User: How does this nanobody sit on its target, a nucleotidyltransferase family protein from Mycobacteriales?

Target sequence: SVRAGLAEADRMRADYAVLHVIDTPDVGPAVVARVLGRAVSSGSGLARAYFGDRPGHPVVIARRHWPALLKRLSGDRGAGDYLRDRPDVENVECGDLAGGQDIDEP

Starting nanobody: QVQLQESGGGLVQPGGSLRLSCAASGDIVPLYLSGWYRQSPGKQRELVATISSGGITIHVYSVKGRFTISRENAKNAWYLQMNSLKPEDTGVYYCHAISPNIFASWGQGTQVTVSS

Modelled complex:
Amino acid sequence: SVRAGLAEADRMRADYAVLHVIDTPDVGPAVVARVLGRAVSSGSGLARAYFGDRPGHPVVIARRHWPALLKRLSGDRGAGDYLRDRPDVENVECGDLAGGQDIDEP
Amino acid sequence: QVQLQESGGGLVQPGGSLRLSCAASGDIVPLYLSGWYRQSPGKQRELVATISSGGITIHVYSVKGRFTISRENAKNAWYLQMNSLKPEDTGVYYCHAISPNIFASWGQGTQVTVSS
Repeated sequence: SVRAGLAEADRMRADYAVLHVIDTPDVGPAVVARVLGRAVSSGSGLARAYFGDRPGHPVVIARRHWPALLKRLSGDRGAGDYLRDRPDVENVECGDLAGGQDIDEP
Repeated sequence: QVQLQESGGGLVQPGGSLRLSCAASGDIVPLYLSGWYRQSPGKQRELVATISSGGITIHVYSVKGRFTISRENAKNAWYLQMNSLKPEDTGVYYCHAISPNIFASWGQGTQVTVSS
């Protein structure tokens, strides 16, 4: 869970959590690097990948937000809800680095 | 926990070169991303370059063609070759890594000063 992952990140003294809420193998290293870089260079320490008008992954959250995030995770709400309400989140366009979902059905 | 140690910083004249090195130790697993950030006085820390475990490199526009990132997988080490240095490249350079469990870590930093 996100709670367990953040507890492990805290134990390991990480400065940022790079979260993927859904297992999406199409998100490559360039997307991760761009979103993390934007979070690091922002005042908020918060960034999220966008693909056109669709929010996606990864979600990057600086350590200073983890206590507030953990309070908001009650029930079945995820990290995306925490970010949705904040005006200071970097919304990072990544469409040029990773296409949308492929139509590659089994 | 992962420990990151930078080396290779220093004072150099404009147009000069430096090679930064980072070594990872501790709770080491294969790293997903390895790279370099920098922080100039009065500015936020910013990405400089990063390299994936598969060898994909990403450089920010301001250093493209002047800096080259590389990686030695067997040593969990990576390097930043910095050529044609400019005064605006002055800052503290931090190596960073993202582990397979998606946690980002940074080293303590090494000073790079480009001054005549």

Advisor: All structures and binding outcomes here are computed, not measured. Numbering runs sequentially along each chain, without an antibody scheme.

The binder's CDR3 lies along a target strand, with backbone hydrogen bonds from Ile102 to target Val18 and from Ala104 to target Asp15 and Tyr16. Binder Phe103 rests against target Ala9, Met12 and Ala14. CDR1, CDR2 and framework residues cover the target's helical stretch from Pro29 to Ser41.

User: Taking that as the parent, the best design so far, would Phe103Arg be preferred?

Advisor: No, it is predicted to bind far worse. The ring's nonpolar patch around target Met12 probably suits a charged arginine poorly, and the variant cannot be placed reliably.

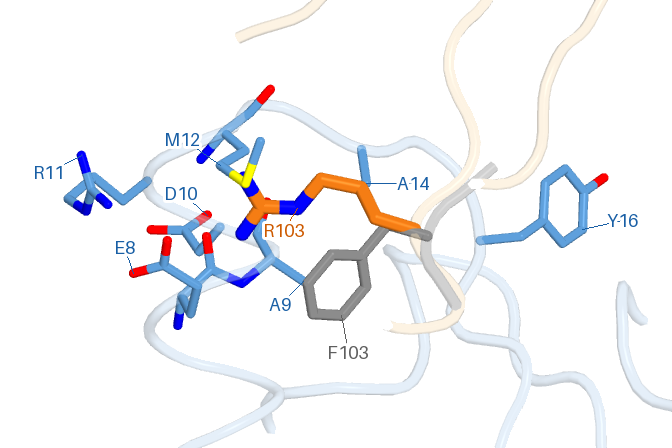
Phe103Arg overlaid on the parent's pose near target Ala9, Met12 and Ala14, with the old side chain gray, the new one orange and target residues blue. These views use one predicted model apiece and draw its polar contacts as dashes; a bond that most other predictions lack is treated as absent in the text.

User: How would Ser52Gln fare?

Advisor: Likely worse. This CDR2 serine sits against target Pro29, and with glutamine the binding position becomes uncertain. The longer side chain may not fit.

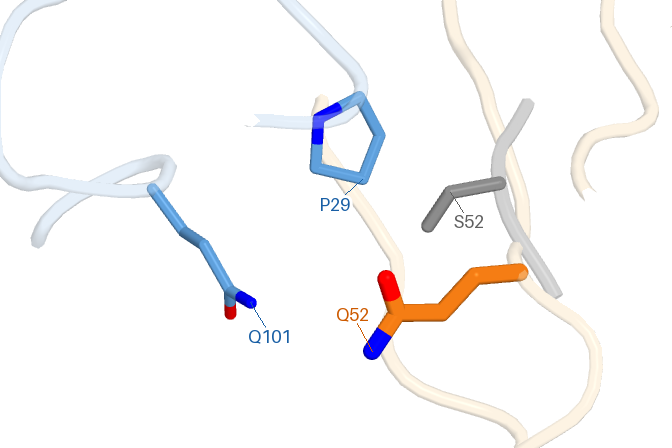
Ser52Gln beside target Pro29 and Gln101.

User: Is Pro100Arg+Ile102Gly the better binder?

Advisor: Yes, predicted far better, and it becomes the parent. Gly102 keeps the backbone bond to target Val18 but gives up isoleucine's contacts with Val18 and His20, while binder Ala104 gains target Leu36. Position 100 has no steady contact before or after. The loop may settle more easily, though neither replacement can be credited alone.

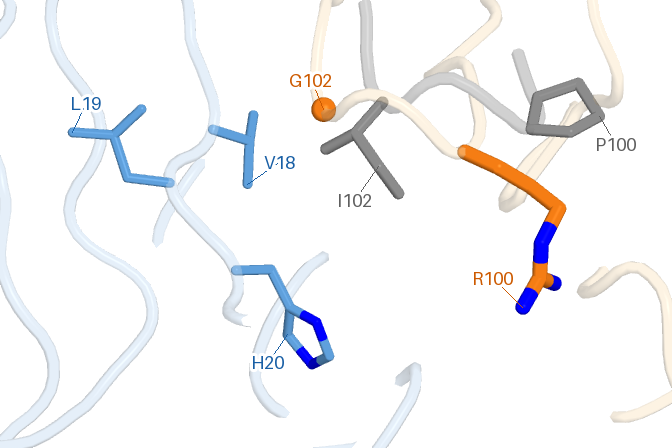
Pro100Arg+Ile102Gly near target Val18, Leu19 and His20.

User: Does Ala104Phe outperform the new parent?

Advisor: No, it is predicted to underperform. The backbone bonds and the contact with target Leu36 persist, the ring adds target Tyr16, and binder Ile58 reaches target Ile103. These gains do not explain the decline.

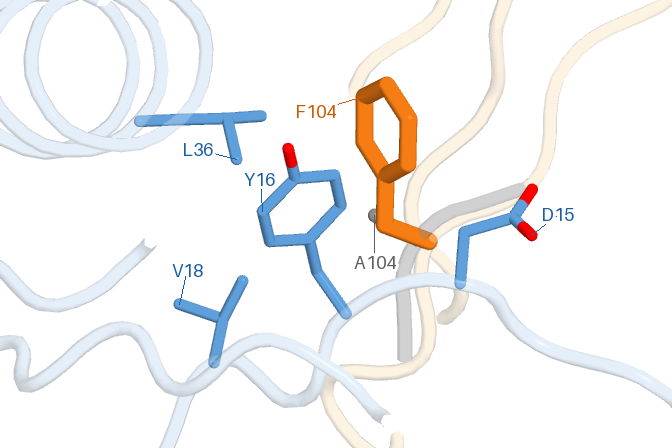
Ala104Phe among target Tyr16, Val18 and Leu36.

User: What happens with Thr57Val+Ser99Gln?

Advisor: Predicted binding weakens. Valine lacks threonine's hydroxyl and loses its hydrogen bond to target Asp102, while neighboring binder Ser52 and Ile56 leave target Pro29. Gln99 only grazes target Met12, where serine had no steady contact. A loosened CDR2 is plausible, but the replacements are not separated.

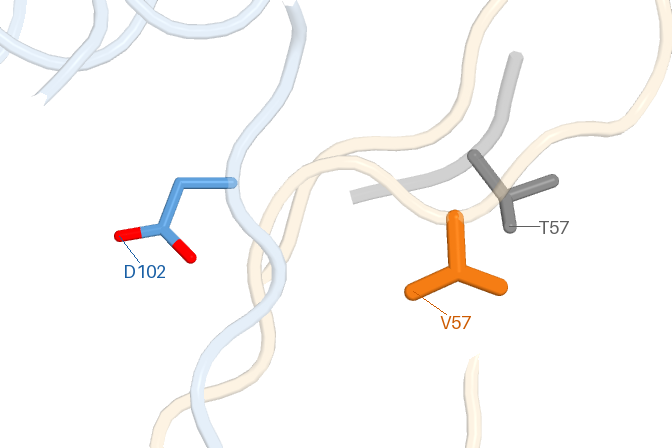
Thr57Val beside target Asp102.

User: How does Asn101Gly+Ser105Lys affect recognition?

Advisor: Recognition is predicted to improve, so both are carried forward. Neither old residue had a steady contact. Lys105 now hydrogen-bonds to the backbone of target Met12 and lies along Arg13 and Ala14, while Gly101 brushes target Ile22. Binder Asp27 also meets target Met12, and binder Trp106 gains a backbone bond to target Asp15. Lysine's reach and glycine's flexibility could both contribute.

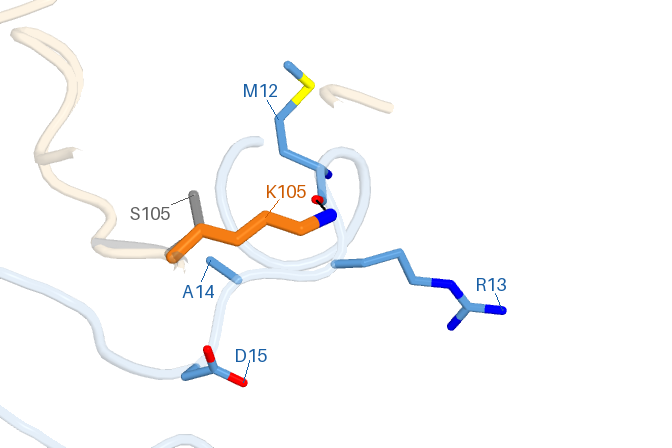
Ser105Lys near target Met12, Arg13 and Ala14.

User: Would Ile98Leu+Gly101Pro be preferred over that?

Advisor: No, the prediction is far worse. The parent's Ile98 touches target Val18 and Leu36, but the variant has no dependable docking position. Proline restricts the backbone where glycine leaves it free, which may distort CDR3, although this step cannot assign blame.

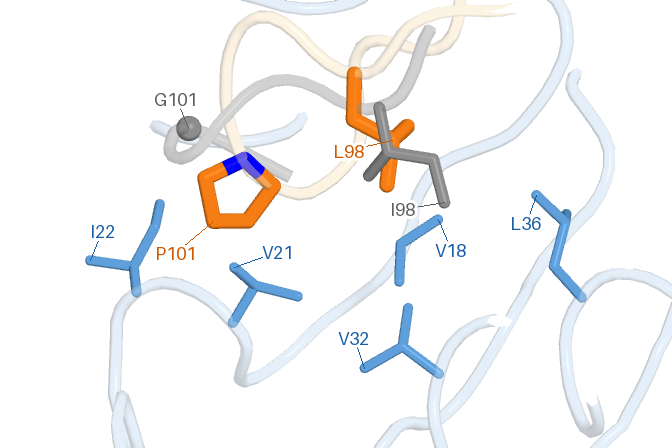
Ile98Leu+Gly101Pro overlaid on the parent's pose near target Val18, Ile22 and Leu36.

User: How would Ile98Leu fare alone?

Advisor: Likely better, and it becomes the parent, which points to proline as the previous step's problem. Leucine keeps target Val18 but loses Leu36. Binder Tyr37, Arg45 and Lys64 gain contacts with target Gly37, Ser41 and Asp104, respectively. Meanwhile binder Asp27 leaves target Met12, Lys105 loses its bond to that residue, and binder Leu33 leaves target Pro29. The differently branched side chain may let the whole nanobody reseat.

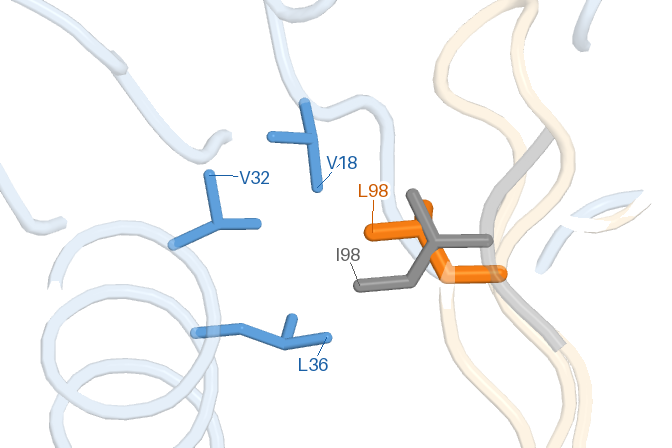
Ile98Leu among target Val18, Val32 and Leu36.

User: Is Thr50His an improvement?

Advisor: No, it is predicted far worse. This CDR2 threonine only skims target Ala33, whereas histidine presses against it. The bulkier polar ring may crowd the helix, though the contacts alone do not explain so large a drop.

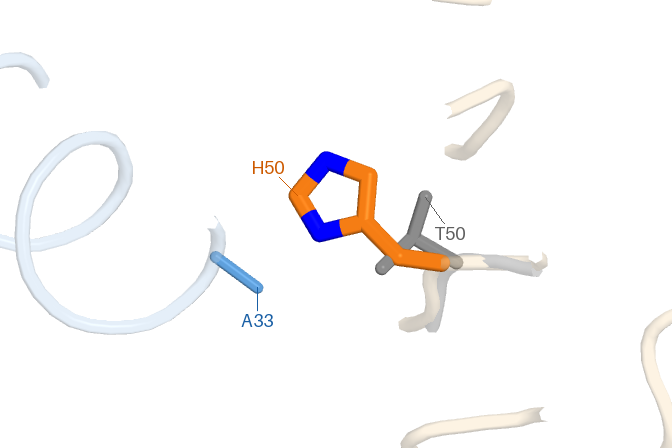
Thr50His beside target Ala33.

User: Does Ala104Phe outperform the current parent?

Advisor: Yes, this time it is predicted to, and it is kept. Again the ring adds target Tyr16 while retaining Leu36 and the backbone bonds. Binder Lys105 gains a bond to target Arg13's backbone, although binder Leu33 leaves target Ala33 and binder Arg45 leaves target Val40 and Ser41.

Since the earlier attempt, the parent has acquired Leu98, Gly101 and Lys105. Perhaps Leu98, by withdrawing from target Leu36, makes room for the ring. A replacement's value can depend on its neighbors.

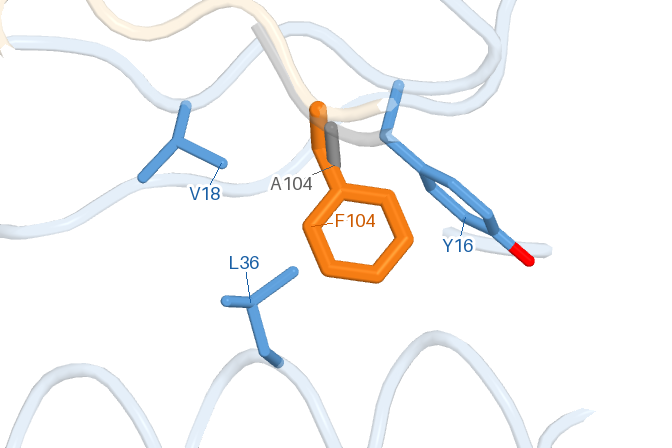
Ala104Phe beside target Tyr16, Val18 and Leu36.

User: What happens with Phe103Leu?

Advisor: Predicted binding is roughly unchanged, so the parent stays. Leucine covers target Glu8, Ala9 and Met12 as the ring does, and adds Ala14. Binder Arg45 regains target Val40, while binder Gln1 loses target Met12. Given the arginine result, nonpolar character seems to matter more here than aromaticity.

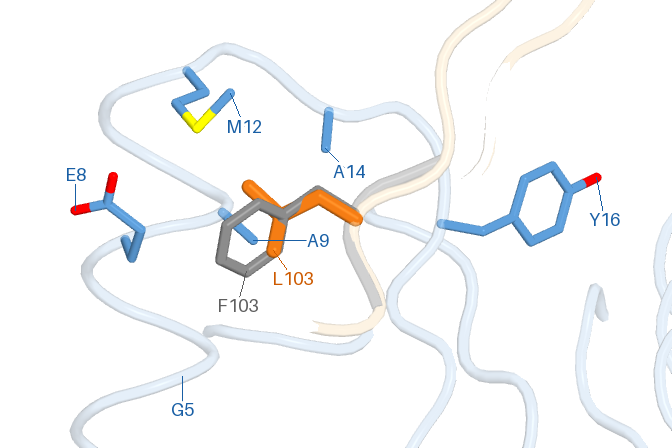
Phe103Leu near target Glu8, Ala9, Met12 and Ala14.

User: What does Leu31Phe+Phe104Leu do to recognition?

Advisor: It suffers in the prediction. Position 31 has no steady contact either way, and Leu104 keeps the ring's partners. However, binder Lys105 loses its bond to target Arg13, and binder Trp106 loses its backbone bond to target Asp15 and contact with Tyr16. Binder Leu33 and Arg45 recover their helix contacts, apparently without compensating. Either replacement could be responsible.

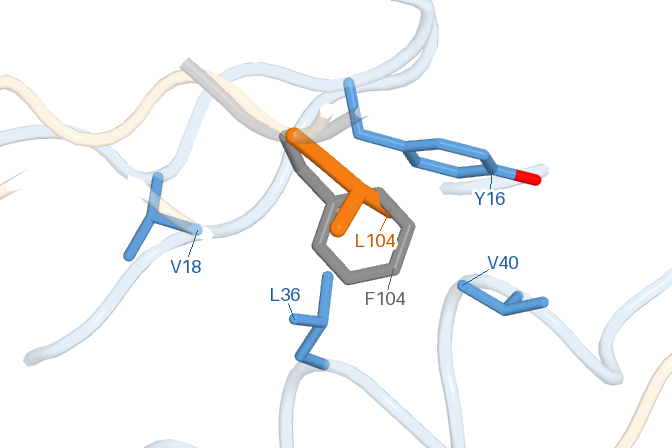
Phe104Leu among target Tyr16, Val18, Leu36 and Val40.

User: Would Leu33Tyr be preferred?

Advisor: No, it is predicted to bind far worse. Tyrosine keeps this CDR1 leucine's contact with target Val32, and both touches Pro29 and bonds to its backbone. But binder Tyr32 loses target Pro29, so the larger ring may displace a useful neighbor.

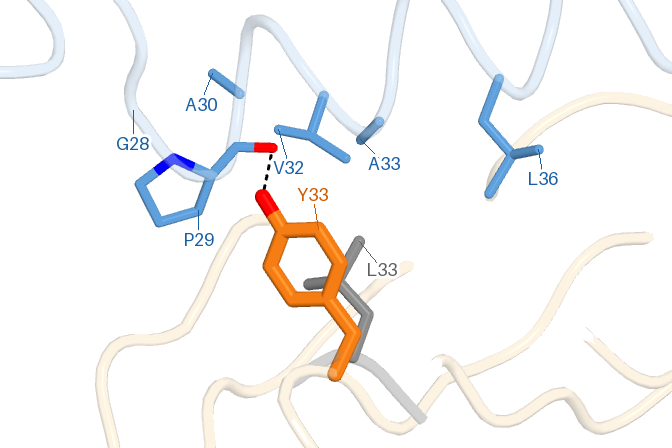
Leu33Tyr near target Pro29, Val32 and Ala33.

User: How would Phe104Met fare?

Advisor: Likely on par, leaving the parent in place. Methionine keeps the backbone bonds and target Tyr16 but loses Leu36. Binder Lys105 drops its bond to target Arg13, while binder Leu33 and Arg45 regain their helix contacts. A flexible nonpolar chain seems an adequate substitute.

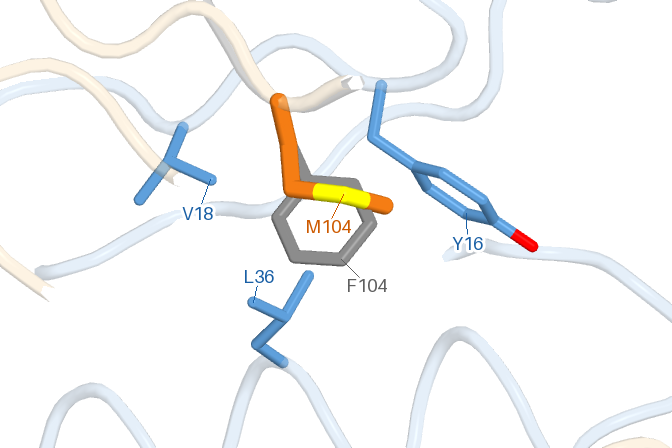
Phe104Met beside target Tyr16, Val18 and Leu36.

User: Is Ile58Leu the better binder?

Advisor: No, it is predicted comparable and is not kept. Both similarly sized hydrophobic residues cover target Pro29 and Ala30. Leucine also reaches target Ile103, without evident benefit.

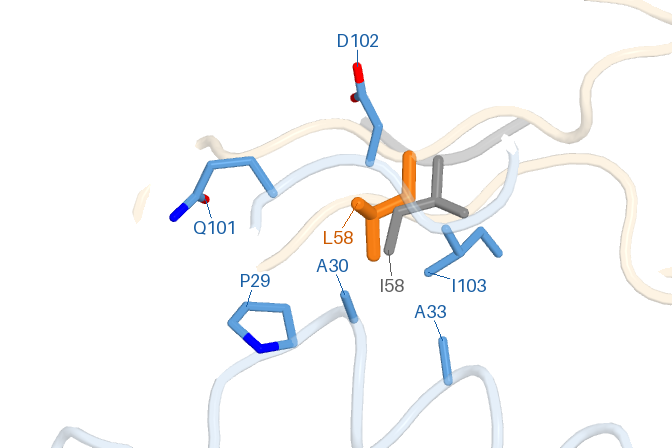
Ile58Leu near target Pro29, Ala30 and Ile103.

User: Does Tyr32Phe+Leu98Lys outperform the parent?

Advisor: No, it is predicted to underperform badly, with no trustworthy placement. In the parent, Tyr32 contacts target Val21, Ile22, Pro29 and Val32, and Leu98 contacts target Val18 and Val21. Burying lysine's charge among these nonpolar residues is the likelier cost, but losing the tyrosine hydroxyl may matter too.

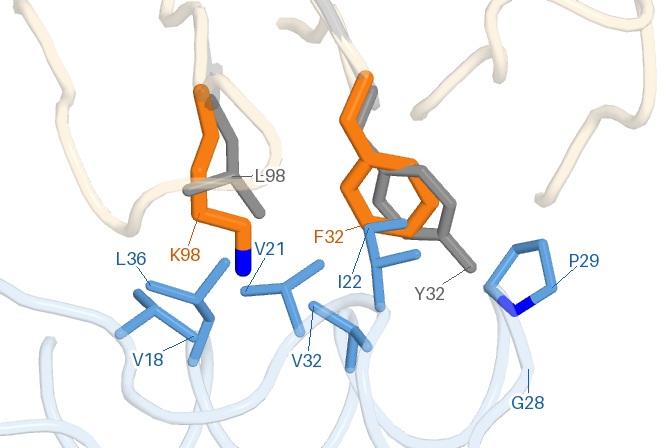
Tyr32Phe+Leu98Lys overlaid on the parent's pose near target Val18, Val21, Ile22 and Val32.

User: What happens with Asp27Thr+Phe103Leu?

Advisor: Predicted binding hardly changes, and the parent stays. Thr27 touches target Met12 as aspartate does, Leu103 again adds target Ala14, and binder Arg45 regains target Val40. Since Phe103Leu alone is also neutral, the charge at position 27 appears dispensable.

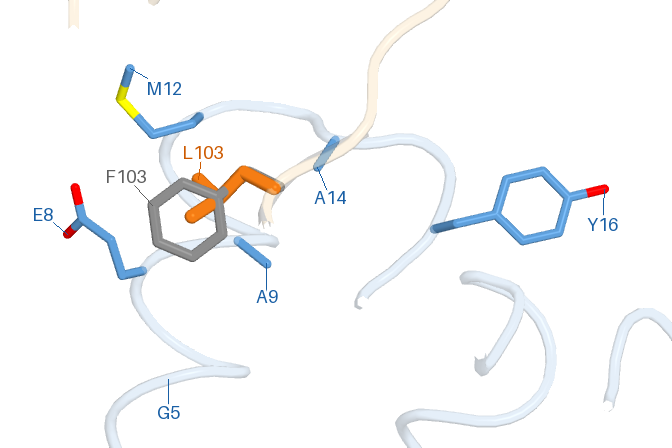
Phe103Leu beside target Ala9, Met12 and Ala14.

User: How does Gly102Asp+Phe104Ala affect recognition?

Advisor: It is predicted to suffer greatly, and the pose becomes unreliable. In the parent, both positions make backbone bonds to the target strand. Reverting to Ala104 alone would restore an earlier parent that docks well, so aspartate is the stronger suspect. Its charge may be unwelcome beside target Val18.

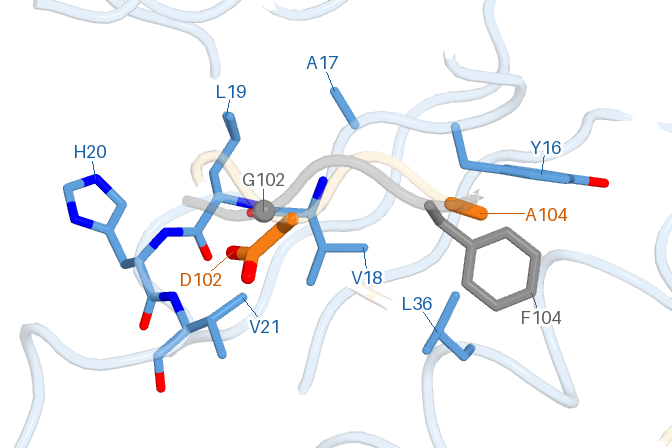
Gly102Asp+Phe104Ala overlaid on the parent's pose along target Tyr16 to Val21.

User: Which design is best overall?

Advisor: The one carrying Ile98Leu+Pro100Arg+Asn101Gly+Ile102Gly+Ala104Phe+Ser105Lys, all in CDR3. It is predicted to bind far better than the start, with a confidently modelled interface in which Arg100 now touches target Ile22.

Final sequence: QVQLQESGGGLVQPGGSLRLSCAASGDIVPLYLSGWYRQSPGKQRELVATISSGGITIHVYSVKGRFTISRENAKNAWYLQMNSLKPEDTGVYYCHALSRGGFFKWGQGTQVTVSS

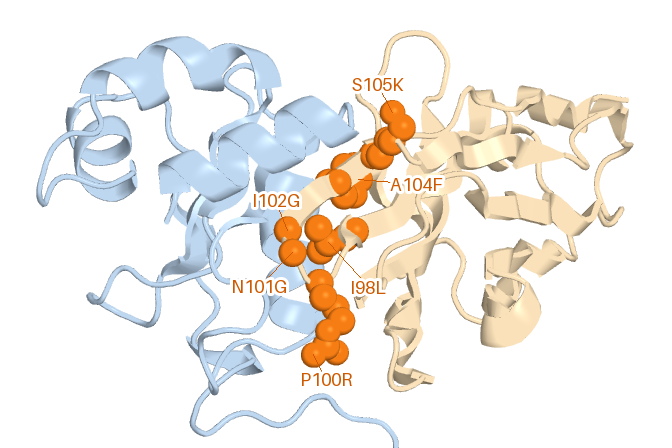
The whole final complex, with the target pale blue, the binder pale orange and side chains that differ from the start as orange spheres.

User: So what does this target want from a binder?

Advisor: The predictions favor a CDR3 whose backbone pairs with the target's Asp15 to Val18 strand, through binder positions 102, 104 and 106. Glycines at 101 and 102, Arg100 and Lys105 belong to the favored loop, though each arrives as part of a pair. Nonpolar side chains suit the surrounding patches: leucine at 98 against target Val18 and Val21, phenylalanine or leucine at 103 against target Met12, and, in this remodelled loop, phenylalanine or methionine at 104 against target Tyr16.

Along the target helix, the predictions favor keeping binder Tyr32, Leu33, a small Ser52 and isoleucine or leucine at 58, supported by framework Tyr37 and Trp106. They disfavor bulkier residues at 33, 50 and 52 and arginine at 103, and probably also proline at 101 and charges at 98 or 102. Extra contacts alone do not reliably improve predicted binding.